Researcher: Which surface does this minibinder cover on its target, a quercetin dioxygenase-like cupin family protein?

Target: MRRLLITTAVYAAFLLPAQAAETPLAAKSAKVTVVFDQALPNVPGKSMKGVLVEYGPGGFTPAHTHAHSAFIYATVLEGAIRSQVNDGPAKVYQKGENFSEKPGDRHAVSSNASDTEPAKLLAVFVVDTADTELTTLIK

Starting binder: QTEEEKKIAIEIIDAIPGFSEEYKEKLKKAFLENDYDGFKVTFKSKKKAEEFKKKIIEEIKKENPDIEVEDYENGVLLEKGNVEVFILIIYQ

Co-folded model of the target and the binder:
Amino acid sequence: MRRLLITTAVYAAFLLPAQAAETPLAAKSAKVTVVFDQALPNVPGKSMKGVLVEYGPGGFTPAHTHAHSAFIYATVLEGAIRSQVNDGPAKVYQKGENFSEKPGDRHAVSSNASDTEPAKLLAVFVVDTADTELTTLIK
Amino acid sequence: QTEEEKKIAIEIIDAIPGFSEEYKEKLKKAFLENDYDGFKVTFKSKKKAEEFKKKIIEEIKKENPDIEVEDYENGVLLEKGNVEVFILIIYQ
Repeated sequence: MRRLLITTAVYAAFLLPAQAAETPLAAKSAKVTVVFDQALPNVPGKSMKGVLVEYGPGGFTPAHTHAHSAFIYATVLEGAIRSQVNDGPAKVYQKGENFSEKPGDRHAVSSNASDTEPAKLLAVFVVDTADTELTTLIK
Repeated sequence: QTEEEKKIAIEIIDAIPGFSEEYKEKLKKAFLENDYDGFKVTFKSKKKAEEFKKKIIEEIKKENPDIEVEDYENGVLLEKGNVEVFILIIYQ
């Protein structure tokens, strides 16, 4: 009379994020609009493209590269942008400040620095006219 | 964003392993009330972030084969139908 059936429920342990956040940090990905696109008449085979990047509060763009030929000048039009190019320091850029990306650079961090206010960035590309895929997420 | 697309996003969120039910309910509420397509999670180390990413990929492929999974440097893209949910995985 000593058959005790011990049913051990083995639950898979879930790996919880270390932030222990009770509030999810959900957002909309950046709204990206080409606002200028002209072949450069004085530089054969190159185009200048103006790309407006709009972030809602908490918005982000996953790590990405740009078109292989692209040199990019980016300036903050509104709010504040957190940006990290390659393995350099992540910095917060205020309205009117700028940064650049050389051909082949990784844009490792691109996000709105605020969880409560919108932000805008104008990215100006000088790029081969034939190089039309401006952004690729890094696998 | 249609009602069907929101429904699919909720299904994707439900399939993600490694969150408490309270966290999932808050995340789903945010997606229902807003036109969101991603969220951020933060870890204290690169090792833990990589372990979490690996767990998502393995368990989604095993338990939810209808959800496509793509491995990216700083996150995971989950897709079903025309709906995408990006998980940005950050470490400090």

Modeller: It covers an extended stretch of the target from P24 to S29, a patch around F60 and P62, and the tail from L137 to K139. Every structure and binding effect here is computed, with none measured.

Researcher: In binder strand 2, D71 only grazes target K139. Is D71Q enhancing, neutral or detrimental for affinity?

Modeller: Enhancing, by prediction, so this becomes the working design. Q71 also just grazes target K139, but neighbouring binder E70 now packs against that lysine and forms a salt bridge. Removing the adjacent negative charge may help E70 settle there.

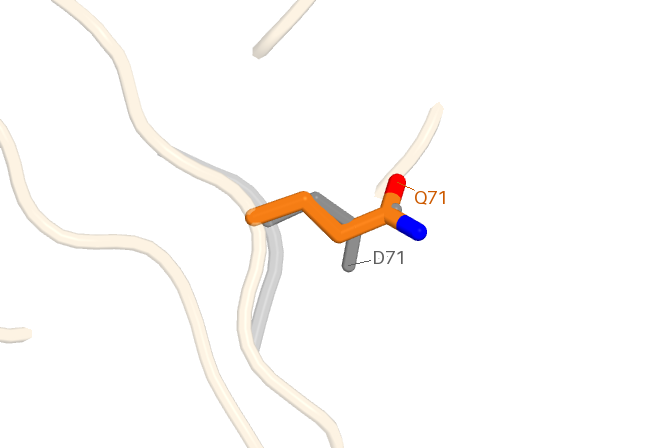
D71Q, old side chain gray and new orange, with no target residue (blue in close-ups) near enough to draw. The close-ups each come from a single predicted structure, whose polar contacts are dashed; a bond that most other predictions lack is treated as absent in the text.

Researcher: Binder G38, in strand 1, pairs its backbone with target A27. Would G38K be a gain or a loss for binding?

Modeller: A large predicted loss, so glycine stays. No reliable bound arrangement emerges. A long side chain probably has no room where the two backbones meet.

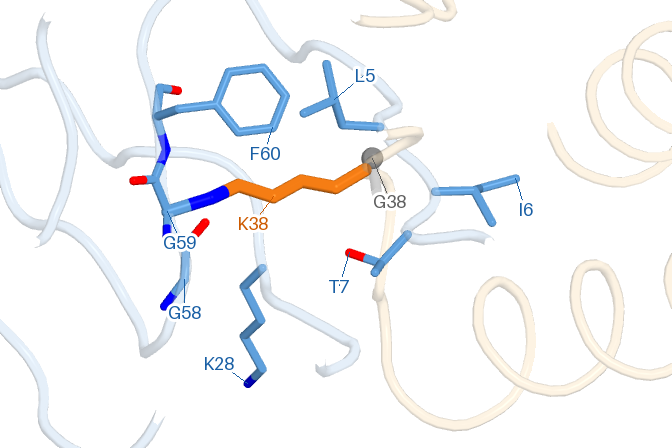
G38K with target residues including K28, G58, G59 and F60.

Researcher: In binder helix 2, F31 rests on target A26. Does binding go down after F31L?

Modeller: Yes, predicted binding falls steeply, and F31 stays. Leucine makes no lasting contact, the binder shifts, and its K26 and L27 leave target P24. The larger ring seems needed to reach the small alanine and position the helix.

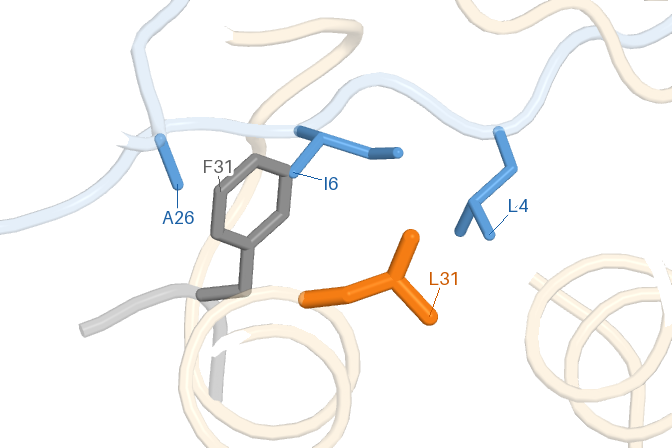
F31L with target L4, I6 and A26.

Researcher: In binder strand 1, D37 hydrogen-bonds to target A27 and S29 and forms a salt bridge with target K28, while F43 brushes target L15 and L16. Binder L88, in strand 4, lies against target F60. How would you categorise D37G+F43V+L88H?

Modeller: Strongly affinity-reducing in the prediction, and not kept. The binder cannot be placed with confidence. Losing aspartate's polar bonds or leucine's hydrophobic contact could be responsible, but this design does not separate them.

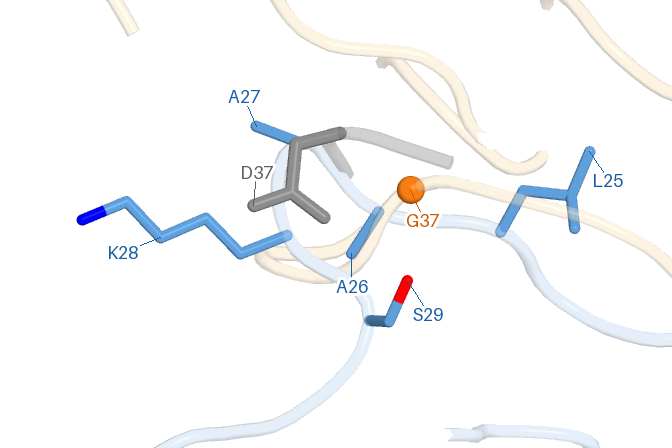
D37G with target L25 through S29.

Researcher: How would binding shift with D37Q alone, replacing that same partner of target A27, K28 and S29?

Modeller: It is predicted to weaken greatly, so D37 stays. No dependable complex appears. Glutamine can hydrogen-bond, but it is longer and uncharged, which suggests the site favors aspartate's short reach, its charge, or both.

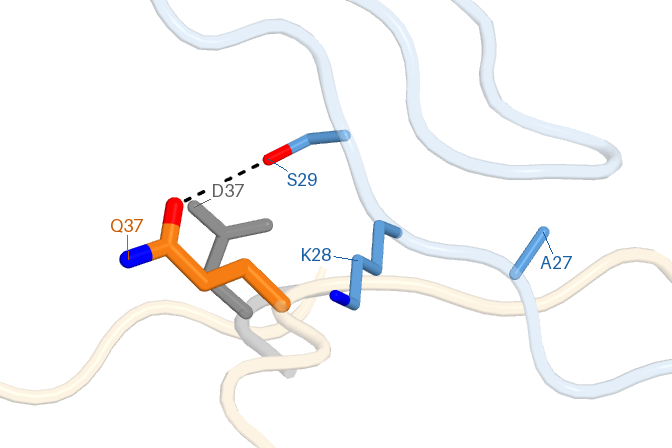
D37Q with target A27, K28 and S29.

Researcher: G18, in a binder loop, only skims target L16. How would you classify G18V?

Modeller: As enhancing predicted affinity, and it joins the working design. Valine itself has no stable target contact, but the binder repositions: its F19 meets target P24, its Y23 target T23, and its L27 target A26. Binder K26, D35 and F39 give up some packing. Valine may act indirectly, by restricting a flexible loop.

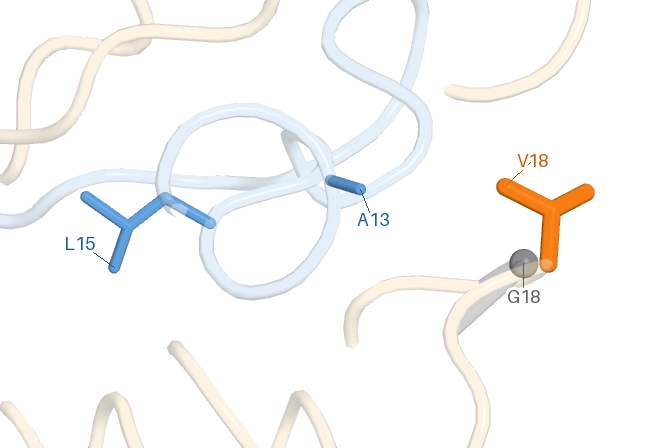
G18V with target A13 and L15.

Researcher: Binder loop residue Y36 lies along target A26 to K28, and D37 holds target A27 to S29. In binder strand 1, K40 bonds to the backbones of target L25 and G58 and pairs with target D115's charge. Is Y36F+D37T+K40M a gain or a loss?

Modeller: A large computed loss, and none is kept. The binder's placement becomes uncertain. A hydroxyl and two charges disappear together, so lost polar bonds are a plausible cause, though no single mutation can be blamed.

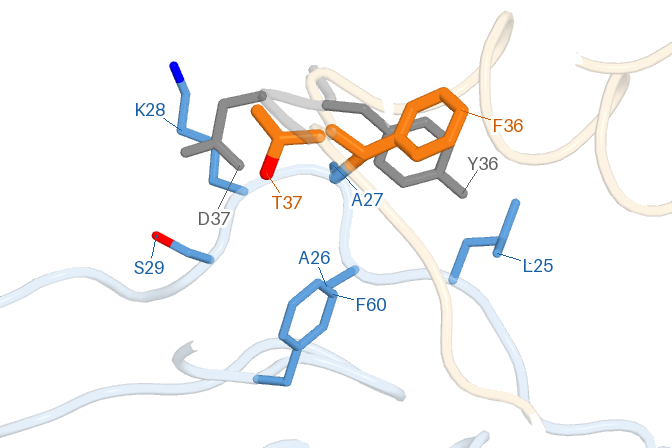
D37T and Y36F with target L25 through S29 and F60.

Researcher: Y72, in binder strand 2, sits against target L137 and K139. Does Y72R lower binding?

Modeller: Yes, modelled binding goes down, and tyrosine stays. Arginine contacts target I138 and K139 and hydrogen-bonds to the former's backbone. However, binder E73 comes near the like-charged target D87, and binder D35 loses its salt bridge to target K28. An aromatic ring probably suits this leucine and lysine surface better than another positive charge.

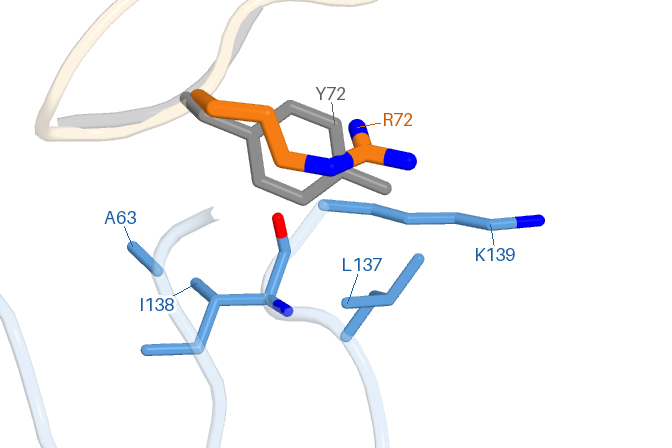
Y72R with target A63 and L137 through K139, the old binder laid onto the new pose.

Researcher: Binder loop residue D35 makes that salt bridge with target K28. Which category does D35N fall into?

Modeller: Affinity-reducing, as computed, so it is dropped. Asparagine hardly reaches the lysine. Since it is about the size of aspartate, the missing charge is the likely reason.

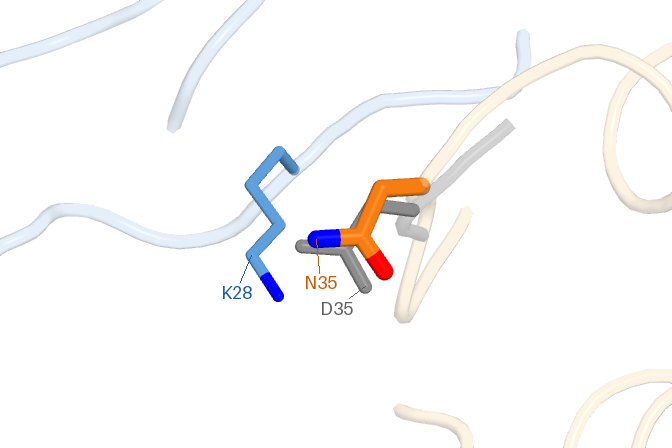
D35N with target K28.

Researcher: Binder L27, in helix 2, covers target P24 and A26, G38 pairs with target A27, and binder loop residue K44 touches target A21. How would binding respond to L27W+G38F+K44L?

Modeller: It is expected to weaken sharply, and the working design stands. No convincing bound position is found. Crowding at binder position 38 would fit the G38K result, although the bulky tryptophan or the lost lysine may contribute.

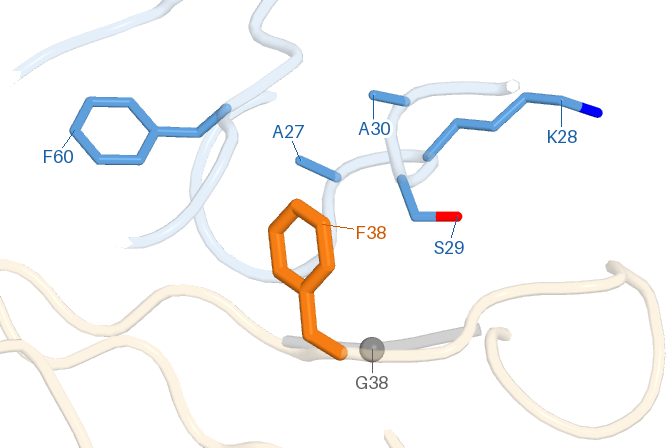
G38F with target A27 through A30 and F60.

Researcher: Binder D35 pairs with target K28, F39 in binder strand 1 rests on target P24, and Y72 meets target L137 and K139. Is D35E+F39L+Y72D enhancing, neutral or detrimental?

Modeller: Detrimental to predicted affinity, and not carried forward. All three new side chains make only glancing contact. The binder moves toward target R82 and V109, and its E70 loses target K139. Removing the tyrosine may loosen the hold on the tail, and glutamate may keep the charge without aspartate's geometry, but neither effect is isolated.

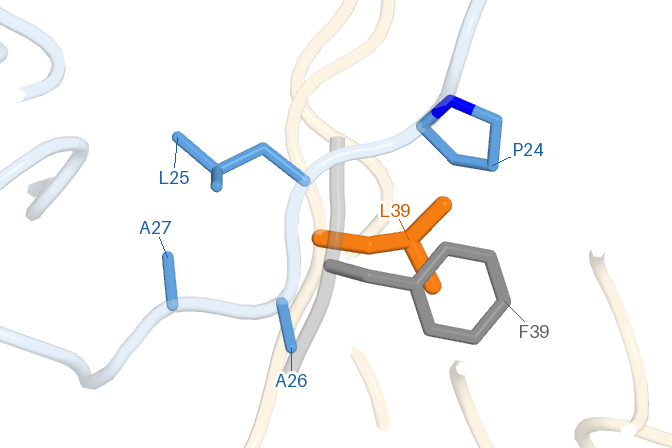
F39L with target P24 through A27.

Researcher: Binder L88 leans on target F60. Would L88K be a gain or a loss?

Modeller: A heavy loss in modelled binding, so leucine stays. The complex has no trustworthy arrangement. The target's phenyl ring probably favors a nonpolar partner, which also fits the earlier design containing L88H.

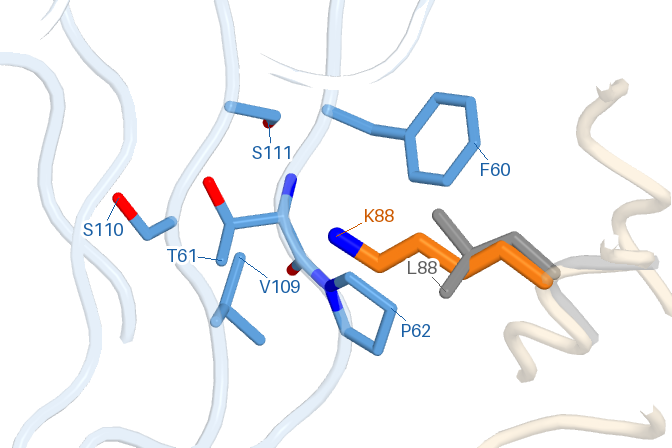
L88K laid onto the earlier design's pose, with target F60 through P62 and V109 through S111.

Researcher: In the binder's loops, F19 touches target P24 and D35 pairs with target K28. E73 has a salt bridge to target R106, plus packing and a backbone bond with target I138. Does binding drop with F19L+D35Q+E73K?

Modeller: Yes, it drops a long way in the prediction, and all three are discarded. The binder has no clear placement. Lysine could repel target R106 while glutamine gives up the attraction to target K28, but each mutation's share is unknown.

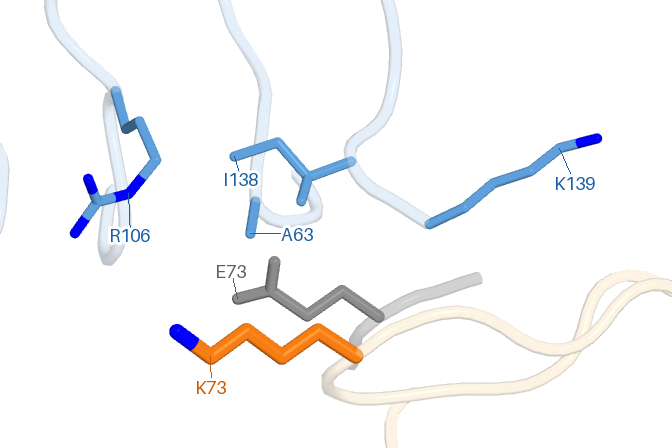
E73K with target A63, R106, I138 and K139.

Researcher: Binder loop residue S20 has no regular target contact, F39 sits on target P24, and E73 engages target R106 and I138. How would you categorise S20T+F39L+E73L?

Modeller: Affinity-enhancing, by prediction, and all three enter the working design. T20 still lacks a stable contact, and L39 only skims target P24 to A27. L73 loses the salt bridge but keeps the backbone bond and packing with target I138. Binder L27 gains target L25, and binder K40 gains target A27. Leucine may suit the nonpolar isoleucine, but the credit belongs to the set, especially as F39L also appears in a poorer design.

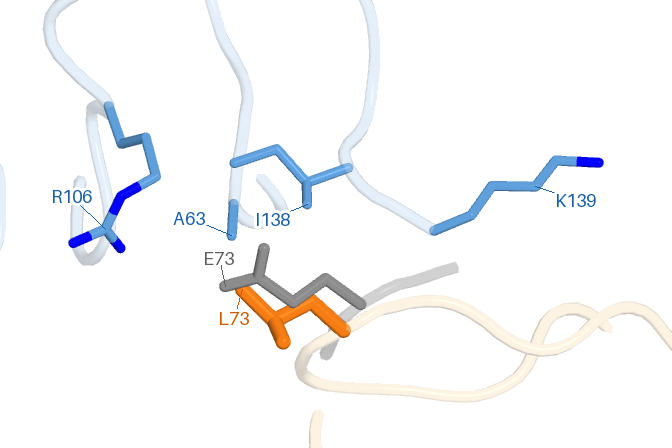
E73L with target A63, R106, I138 and K139.

Researcher: In binder helix 2, A30 brushes target A26. Binder F43 now lies on target A20 and A21, and L73 holds target I138. How would binding shift with A30M+F43I+L73Q?

Modeller: It is predicted to weaken, so none is kept. M30 packs against target A26 and Q73 retains the contacts with target I138, but I43 loses steady contact and binder T42 stops packing on target E22. Loosening that end of strand 1 may outweigh methionine's added contact, though a cost from glutamine remains possible.

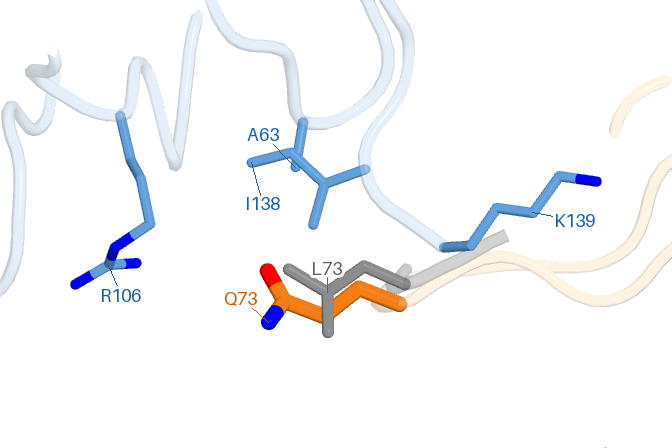
L73Q with target A63, R106, I138 and K139.

Researcher: Binder D37 bonds to target A27 and S29, L39 skims target P24 to A27, and Y72 rests on target L137 and K139. How would you classify D37Y+L39F+Y72F?

Modeller: As severely detrimental to computed affinity, so the working design is unchanged. F39 reaches target A26 and F72 lies along the target's tail, but Y37 merely grazes target A27, without aspartate's hydrogen bonds. The binder shifts, and its F19 and L27 leave target P24. Given D37Q, losing aspartate is the likeliest cause.

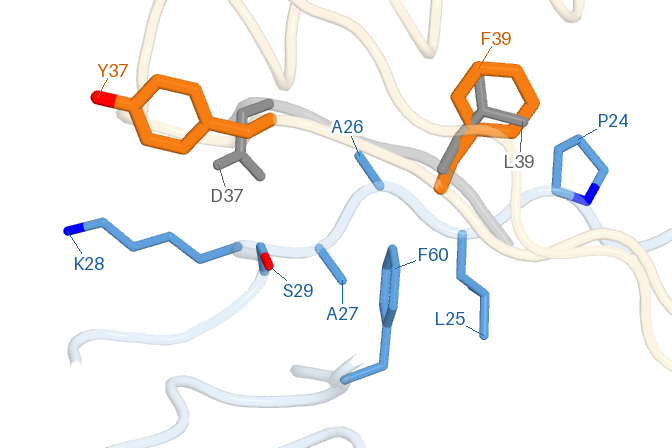
D37Y and L39F with target P24 through S29 and F60.

Researcher: Which design is best overall?

Modeller: The one carrying G18V+S20T+F39L+D71Q+E73L, with a confidently modelled interface and far better predicted binding than the start.

Its sequence: QTEEEKKIAIEIIDAIPVFTEEYKEKLKKAFLENDYDGLKVTFKSKKKAEEFKKKIIEEIKKENPDIEVEQYLNGVLLEKGNVEVFILIIYQ

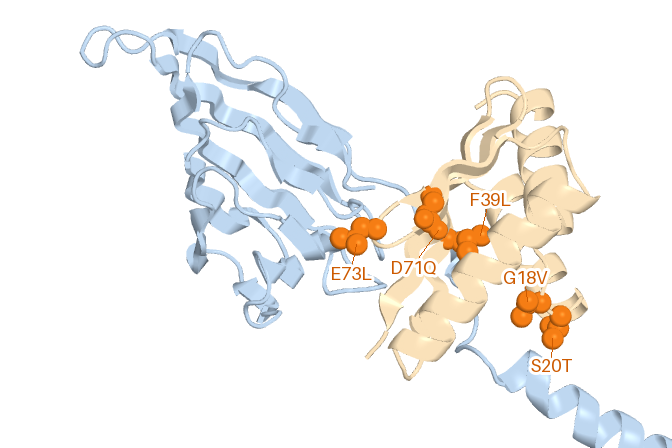
The whole final complex, target pale blue and binder pale orange, with side chains that differ from the start as orange spheres.

Researcher: What does this target want from a binder?

Modeller: The predictions favor a strand that pairs with the target's backbone at E22, L25 and A27. On that binder strand they favor a short aspartate at 37 to bond with target S29, glycine at 38 for a close approach, and a lysine at 40 that reaches target G58 and D115.

Around it they favor nonpolar packing: binder F19, Y23 and L27 over target P24, aromatic F31 and Y36 on target A26, and binder F86 and L88 on target F60. The target's tail is held by binder residues that are acidic at 70, aromatic at 72 and backbone-bonded at 73. Valine at binder position 18 and glutamine at 71 appear to help indirectly.

In the binder, the predictions argue against replacing D37, adding bulk at 38, shrinking F31, neutralising D35, or putting a charge at 72 or 88.